Designing a nanobody against secondary thiamine-phosphate synthase enzyme

The target is secondary thiamine-phosphate synthase enzyme from Bacillota.

Target sequence: MLHKLQLQSSSRDQMIDITHEVRTVIEQEKVRNGVVTVYCPHTTAGITINENADPDVVRDFLMRLDEVYPWQHPKYRHAEGNSAAHLKASTVGASQTVPVVEGRLMLGTWQGIYFCEFDGPRKRTFYVKAQRD

Starting nanobody, numbered sequentially along the chain: EVQLVESGGGLVQPGGSLTLSCAASGFTSIPPVMAWYRQAPGKKRELVAGVSSNGITIYMDSVKGRFTISRDNAKNSVYLQMNSLRAEDTAVYYCAADAEVAIGEWEFYWGQGTLVTVSS

Modelled complex:
């Protein structure tokens, strides 16, 4: 079953740990063994897996990504002026799939699932789909 | 020792309203998710609504628009406002919350339940 979740981002660039929300979907679906897919349907946001223990990992990630794709660039041509958000979103990707084993997400100790906002603050939607083996 | 204590259940007529409350104690940090589940006689326990510390909410389809979940992170409390109650909402309602049981390992803890009966 496809689960629709909504969140509100609070800044232009933000990584929001959604691991526990994904865990709630798995518990509701009673998936013991299978996979879960987390999908962002926005062209200016994405889904990634990274460390959720040290907040400096997120800080360095967002800082460096903004250096690679600065908000303003004299050659950007997109009329809405948010080309950097589109580039960042494609760099992280729109989805992640994680195995479910014995009712639990198969994540390493330090791994979290992030919703990555690149054009906030905004109300956003993401989807979680669990599939049994 | 983690505890979840529900209150606010009772007997109500169809179309009526109730507010359920759940106070969490003994958690070492704010639970990332707090939720209400319900179990009617002879049925499996099902999620009614959930809310994360980030404000992300989930509702089962049959209660969307009638029930509202909210939380107070300072009090580690979660609330369920139930409006337009129907006979099918009759169940024992359980509070649940996430807690870390080991580094990187999370489990839901459950309260004892509070009975909601919707009947004339």
């Amino acid at each position: 079953m496809l689960h629709k979740l909504q969140l509100q981002s609070s800044s232009r660039d933000q990584m929001i740990d959604i691991t526990h929300e994904v865990r709630t979907v798995i518990e509701q679906e009673k998936v013991r063994n299978g996979v879960v897919t987390v999908y962002c349907p926005h062209t200016t946001a994405g889904i990634t897996i990274n460390e959720n223990a040290d907040p400096d990992v997120v800080r360095d990630f967002l800082m460096r990504l903004d250096e690679v794709y600065p908000w303003q660039h004299p050659k950007y041509r997109h009329a809405e002026g948010n080309s950097a958000a589109h580039l960042k979103a494609s760099t992280v990707g729109a989805s992640q799939t994680v195995p479910v084993v014995e009712g639990r997400l198969m994540l390493g100790t330090w791994q979290g699932i992030y919703f990555c906002e690149f054009d906030g603050p905004r109300k956003r939607t993401f989807y979680v789909k669990a599939q049994r083996d | 020792e983690v505890q979840l204590v529900e209150s606010g259940g009772g007997l109500v007529q169809p179309g009526g309203s109730l507010t359920l409350s759940c106070a969490a104690s003994g958690f070492t940090s704010i639970p990332p998710v707090m939720a209400w589940y319900r179990q009617a006689p002879g049925k499996k326990r099902e999620l009614v609504a959930g809310v994360s510390s980030n404000g992300i909410t989930i509702y089962m389809d049959s209660v969307k628009g009638r029930f509202t979940i909210s939380r107070d992170n300072a009090k580690n409390s979660v609330y369920l406002q139930m409006n337009s109650l129907r006979a099918e909402d009759t169940a024992v309602y359980y509070c649940a919350a996430d807690a870390e049981v080991a580094i990187g390992e999370w489990e839901f803890y459950w309260g004892q339940g509070t009975l909601v009966t919707v009947s004339s």

All structures and binding outcomes below are computed predictions, and none has been checked by experiment.

The first candidate carries Ile58→Val in the nanobody's CDR2, where the isoleucine rests against target Leu5. Following this mutation, the complex is predicted to be less stable, so the starting design remains the current lead. The variant cannot be placed on the target with confidence. Valine keeps the branched, nonpolar character of isoleucine but is one carbon shorter, and it may simply fall short of the leucine.

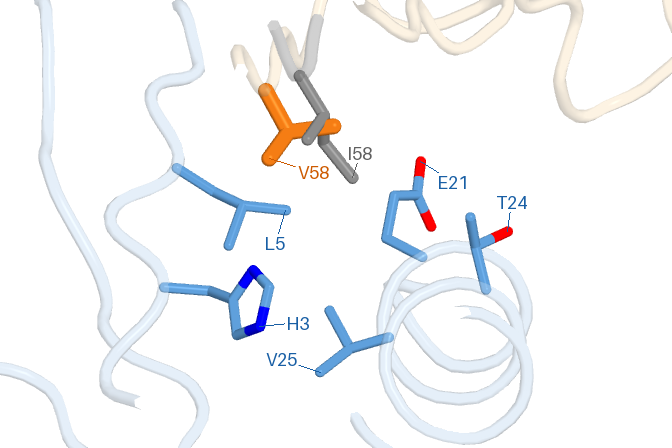
Ile58→Val is shown near target Leu5, Glu21, Thr24 and Val25, with the old side chain in gray, the new one in orange and the target's residues in blue. Dashes in these pictures mark polar contacts in a single prediction; the text follows the consensus of the predictions, so the two can differ.

Next comes Val33→Thr in CDR1. The valine lies against His20, on a helix of the target. Compared with the current lead, the mutation is predicted to reduce affinity, and it is dropped. No dependable bound structure emerges. Threonine has nearly the shape of valine but trades a methyl for a hydroxyl, which suggests that this spot beside the histidine ring suits a nonpolar group.

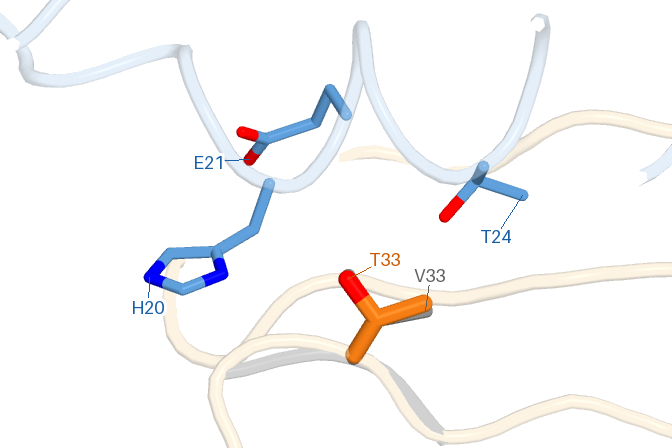
Val33→Thr is overlaid on the earlier complex, beside target His20, Glu21 and Thr24.

Val33→Leu + Asp98→His + Glu107→Ala alters CDR1 and CDR3 together. Val33 touches target His20, Asp98 hydrogen-bonds to the same histidine, and Glu107 forms a salt bridge with target Arg104. The modelled complex bearing these mutations is likely looser than that of the current lead, which stays in place. The new contacts are uncertain, and no single mutation can take the blame. Crowding around the histidine and loss of the charge pair are both plausible costs.

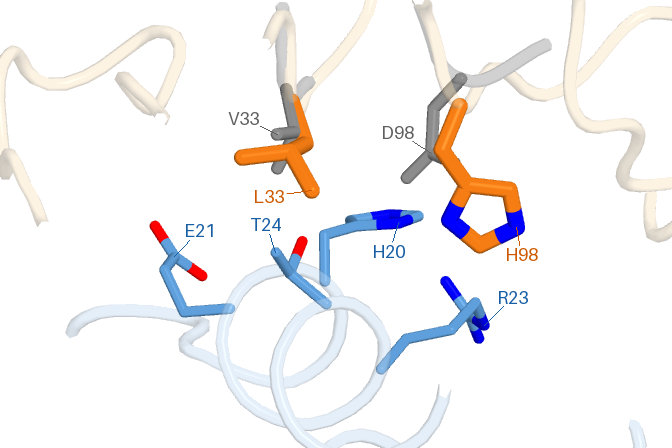
Asp98→His and Val33→Leu are superimposed on the earlier complex, with target His20, Glu21, Arg23 and Thr24.

Trp106→Arg replaces a CDR3 residue whose rings lie against target His20 and Arg23 and whose backbone hydrogen-bonds to target Arg104. The prediction flags this candidate as probably looser than the current lead, and it is set aside. Its position on the target is unresolved. Arginine removes the aromatic surface and would bring a positive charge close to two target arginines, either of which could hurt.

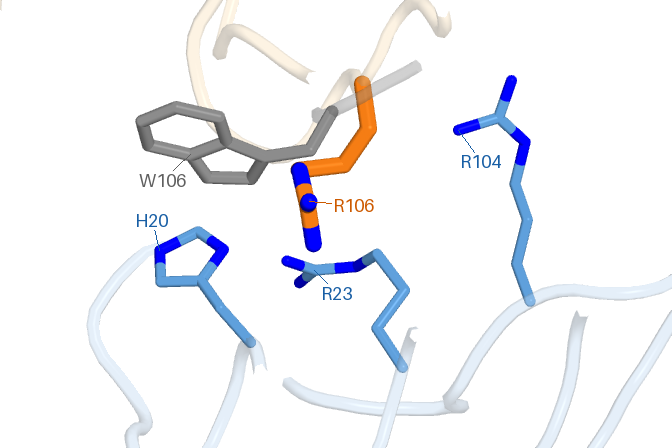
Trp106→Arg is laid over the earlier complex, near target His20, Arg23 and Arg104.

Trp106→Tyr puts a different aromatic residue at that same contact with target His20 and Arg23. With tyrosine in place, the binder is predicted to underperform the current lead, so tryptophan stays. There is no trustworthy arrangement from which to read contacts. The smaller ring may fill the space less well in this particular loop, though that is only an inference.

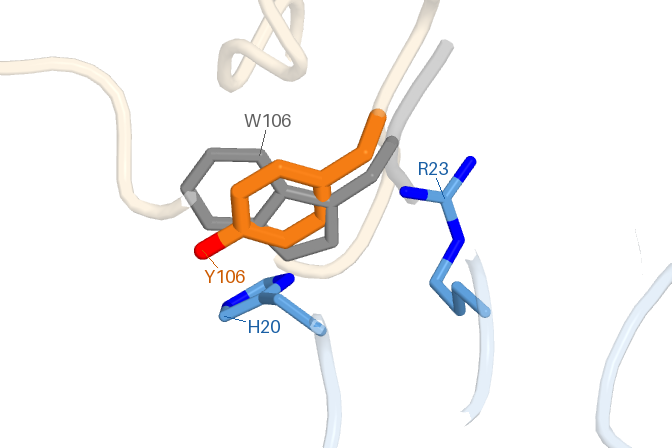
Trp106→Tyr appears with target His20 and Arg23.

Ile58→Ser returns to the CDR2 contact with target Leu5. After this mutation, the computed complex is less stable than that of the current lead, and the isoleucine is kept. The binder finds no well-defined placement. Serine is both short and polar, and together with the valine result this suggests that position 58 needs enough hydrocarbon to reach its partner.

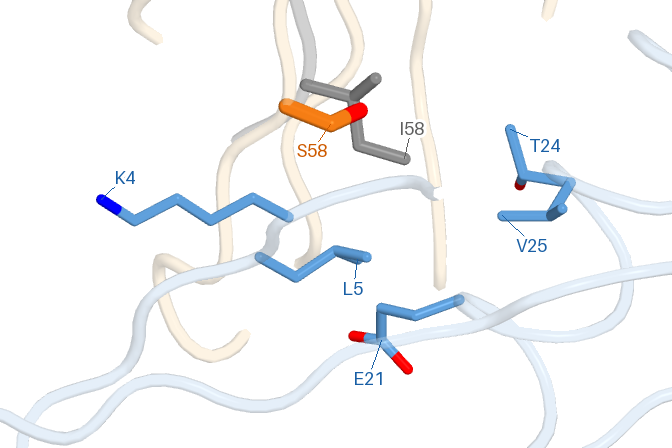
Ile58→Ser is drawn with target Lys4, Leu5, Glu21, Thr24 and Val25.

Glu107→Trp exchanges the CDR3 glutamate that pairs with target Arg104 for a large aromatic residue. Relative to the current lead, it is predicted to lower affinity and is not carried forward. Where the tryptophan would sit is unclear. An indole ring can stack against arginine, but here that possibility does not appear to make up for losing the opposite charge.

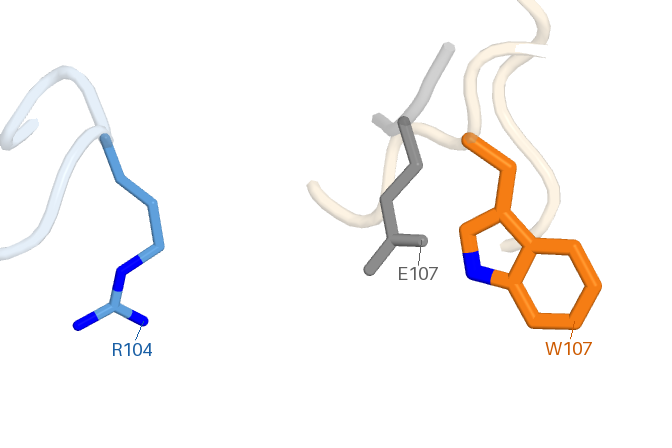
Glu107→Trp is shown beside target Arg104.

Val33→Ala + Thr57→Ser + Trp106→Val shrinks a side chain in each CDR. Val33 contacts target His20, Thr57 only grazes target Gln6, and Trp106 covers target His20 and Arg23. The resulting complex is expected to be looser than that of the current lead, and all three mutations are discarded. The prediction settles on no clear binding geometry. Lost packing around the histidine is a reasonable explanation, but the individual effects cannot be separated.

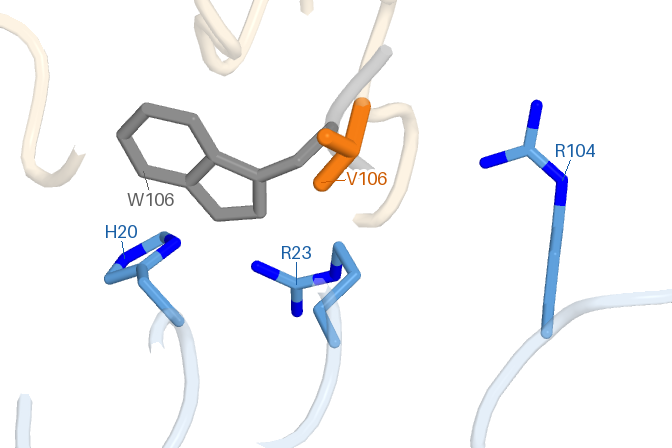
Trp106→Val is overlaid on the earlier complex, with target His20, Arg23 and Arg104.

Val33→Tyr places a ring where the CDR1 valine meets target His20. This candidate is flagged in the modelling as probably looser, leaving the current lead unchanged. Its contacts cannot be assigned reliably. Tyrosine is much larger than valine and may not fit between the nanobody and the target helix.

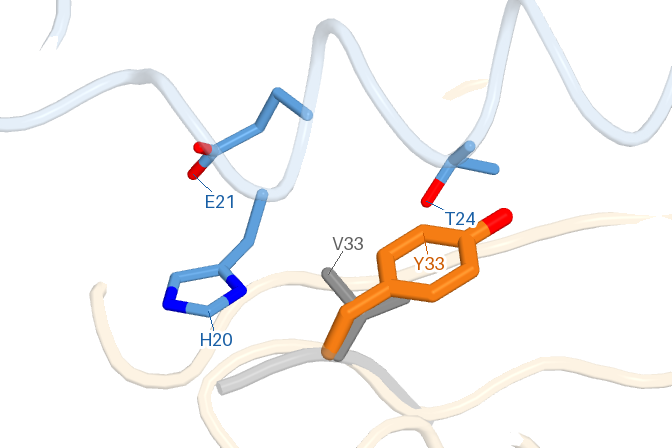
Val33→Tyr is superimposed on the earlier complex, next to target His20, Glu21 and Thr24.

Pro32→Leu changes the neighbouring CDR1 residue, which also leans on target His20. With leucine there, the binder falls behind the current lead in predicted binding, and proline is retained. No convincing complex is obtained. Proline offers a compact nonpolar ring and restricts the backbone, so leucine could loosen the loop, crowd the histidine, or both.

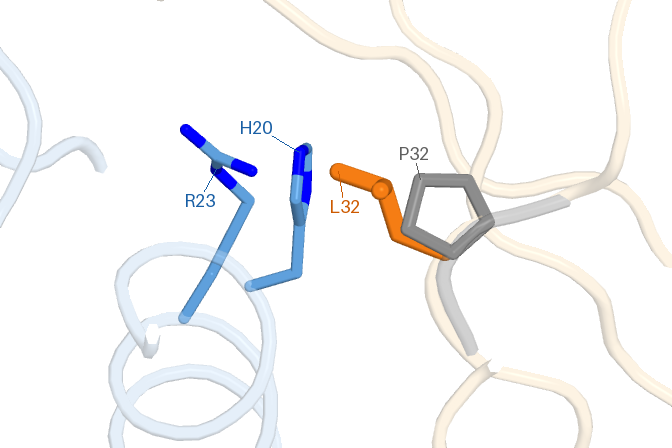
Pro32→Leu is laid over the earlier complex, beside target His20 and Arg23.

Phe108→Gln concerns a CDR3 ring that lies across target Thr24 and Glu27, farther along the same helix. Following the mutation, the complex is modelled as less stable than that of the current lead, so phenylalanine remains. The variant's orientation on the target is in doubt. A flexible, polar glutamine probably cannot replace the broad, flat surface that the ring presents to the helix.

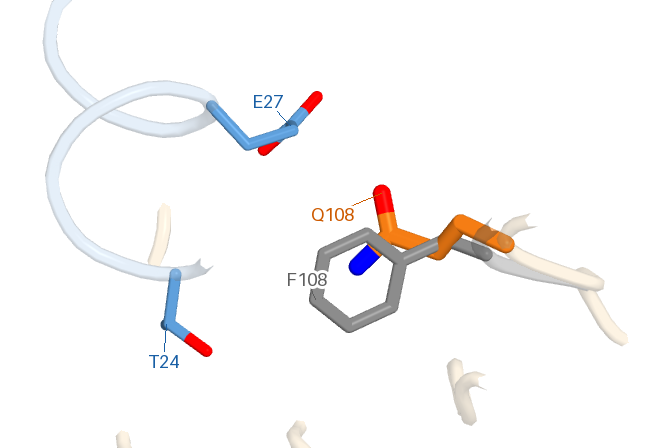
Phe108→Gln is overlaid on the earlier complex, near target Thr24 and Glu27.

Val33→Ile + Ser52→Thr + Ile103→Leu swaps three residues for close relatives. Val33 touches target His20, Ser52 in CDR2 sits against target Glu21 and hydrogen-bonds to it, and Ile103 in CDR3 contacts target Trp110. Compared with the current lead, the set is predicted to reduce affinity and is dropped. With no secure bound structure, the cause stays open. The mutations at 33 and 52 each add a carbon next to the helix, where there may be little spare room.

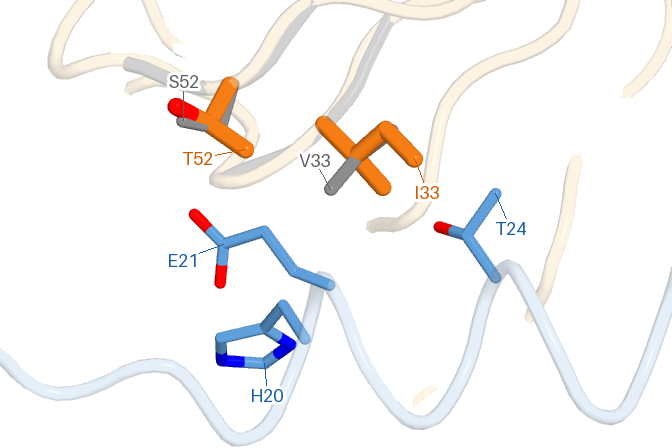
Val33→Ile and Ser52→Thr are superimposed on the earlier complex, with target His20, Glu21 and Thr24.

Asp98→Leu replaces the CDR3 aspartate that hydrogen-bonds to target His20. The predicted complex bearing this mutation is likely tighter than that of the starting design, and the candidate becomes the current lead. Leu98 nestles against both His20 and Arg23 of the target. Although these residues are polar, the face of a histidine ring and the carbon chain of an arginine make good packing surfaces. Burying a carboxylate also means stripping away its water, so the leucine probably gains more than the hydrogen bond was worth.

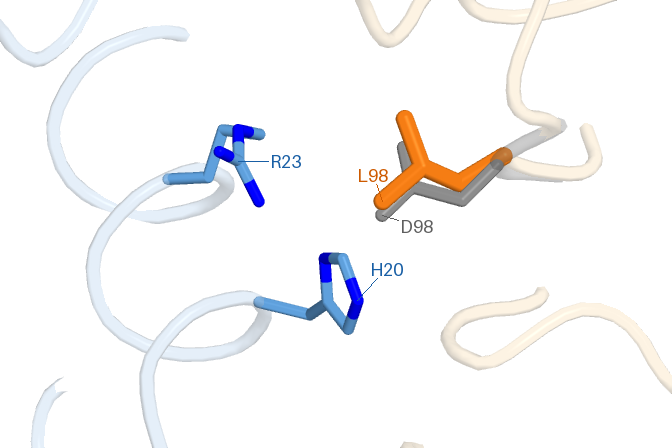
Asp98→Leu is shown with target His20 and Arg23.

Gly104→Asn, made on the Leu98 design, adds a side chain at a CDR3 position that has no persistent contact with the target. The prediction flags it as probably tighter than the current lead, and it is carried forward along with Leu98. Asn104 now rests against target Thr109, in a loop. The gain plausibly comes from this added contact, although replacing glycine may also make CDR3 less floppy.

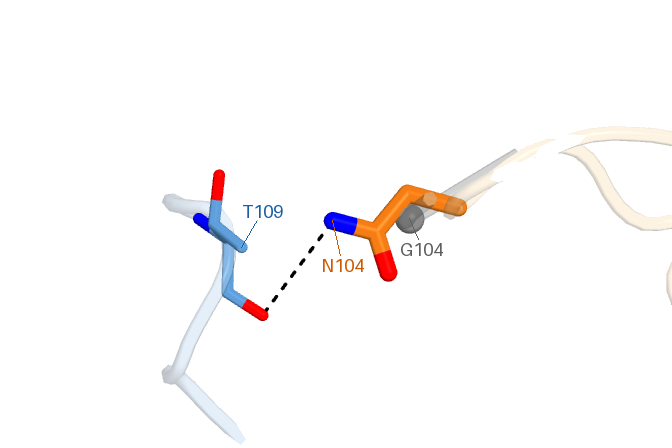
Gly104→Asn is drawn beside target Thr109.

Glu100→Ala + Ala102→Gly + Trp106→Tyr falls entirely within CDR3. Neither Glu100 nor Ala102 touches the target consistently, while Trp106 lies against target His20 and Arg23. With these mutations in place, the binder is predicted to outperform the current lead and takes over from it. Ala100 and Gly102 still make no lasting contact, and Tyr106 keeps the tryptophan's two partners. The new interactions appear elsewhere: Ile103 meets target Thr109, and Asn104 hydrogen-bonds to target Arg23 and to the backbone of target Gln111.

This pattern suggests that the loop has settled differently. Recall that Trp106→Tyr alone is unfavorable in the starting design. Here it has two accompanying mutations and a background containing Leu98 and Asn104, so it may be helpful in this setting or merely tolerated. None of the three mutations can be credited individually.

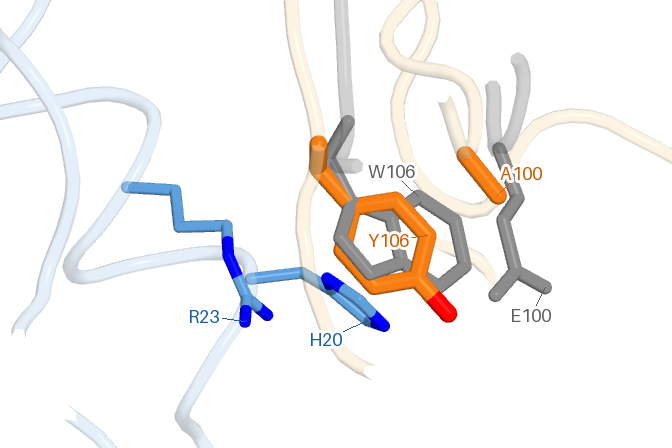
Trp106→Tyr and Glu100→Ala appear with target His20 and Arg23.

Pro32→Thr + Asn54→Tyr + Asn104→Tyr involves all three CDRs. Pro32 contacts target His20, and Asn54 hydrogen-bonds to target Glu21 and the backbone of target Asp17. Asn104 rests on target Thr109, hydrogen-bonds to target Arg23 through both its side chain and its backbone, and also bonds to the backbones of target Gly108 and Gln111. Following these mutations, the complex is predicted to be far less stable than that of the current lead, and none is kept. The variant has no reliable position on the target. Bulky tyrosines are unlikely to reproduce the close hydrogen bonding of the asparagines, but losing the proline may contribute as well.

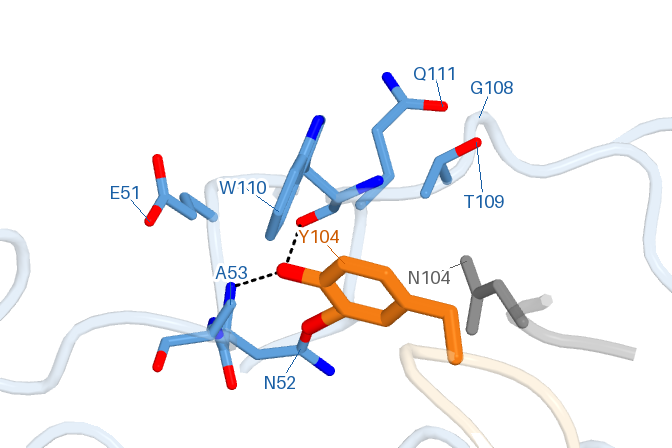
Asn104→Tyr is shown among target residues including Gly108, Thr109, Trp110 and Gln111.

The best design overall therefore carries Asp98→Leu + Glu100→Ala + Ala102→Gly + Gly104→Asn + Trp106→Tyr, all in CDR3. It is predicted to bind far better than the starting nanobody, with moderate confidence in the modelled interface.

Final sequence: EVQLVESGGGLVQPGGSLTLSCAASGFTSIPPVMAWYRQAPGKKRELVAGVSSNGITIYMDSVKGRFTISRDNAKNSVYLQMNSLRAEDTAVYYCAALAAVGINEYEFYWGQGTLVTVSS

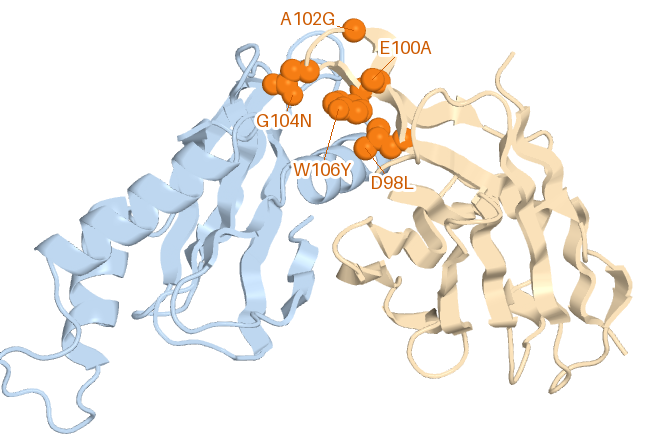
The whole final complex is shown with the target in pale blue, the binder in pale orange and the side chains that differ from the start as orange spheres.

The predictions favor a binder that covers the target helix from His20 to Gln28 with closely fitting, mostly nonpolar side chains. Target His20 is the focus, surrounded by the nanobody's compact Pro32 and Val33, aliphatic Leu98 and an aromatic residue at 106, with the last two also covering target Arg23. Farther along, Phe108 spans target Thr24 and Glu27. The nanobody's framework residues Tyr37 and Trp110 also meet target Glu27, and Leu47 meets target Gln28, though no mutation tests these three. Beside the helix, Ile56 and Ile58 supply hydrophobic contact with the target strand around Leu5.

Around this core, the predictions favor small hydrogen-bonding residues and complementary charge. Ser52 and Asn54 engage target Glu21, Asn104 links target Arg23 to the target segment from Gly108 to Gln111, and Glu105 and Glu107 both form salt bridges with target Arg104.

They disfavor making position 33 polar or bulky, shortening Ile58, putting leucine in place of Pro32, placing arginine at 106, and giving up the ring at 108 or the acid at 107. Large aromatics at 54 and 104 are suspect too, though they are seen only in combination. Finally, they favor judging each residue in its surroundings: packing can be worth more than a hydrogen bond, as at 98, and a ring that loses on its own can still belong to a better loop, as at 106.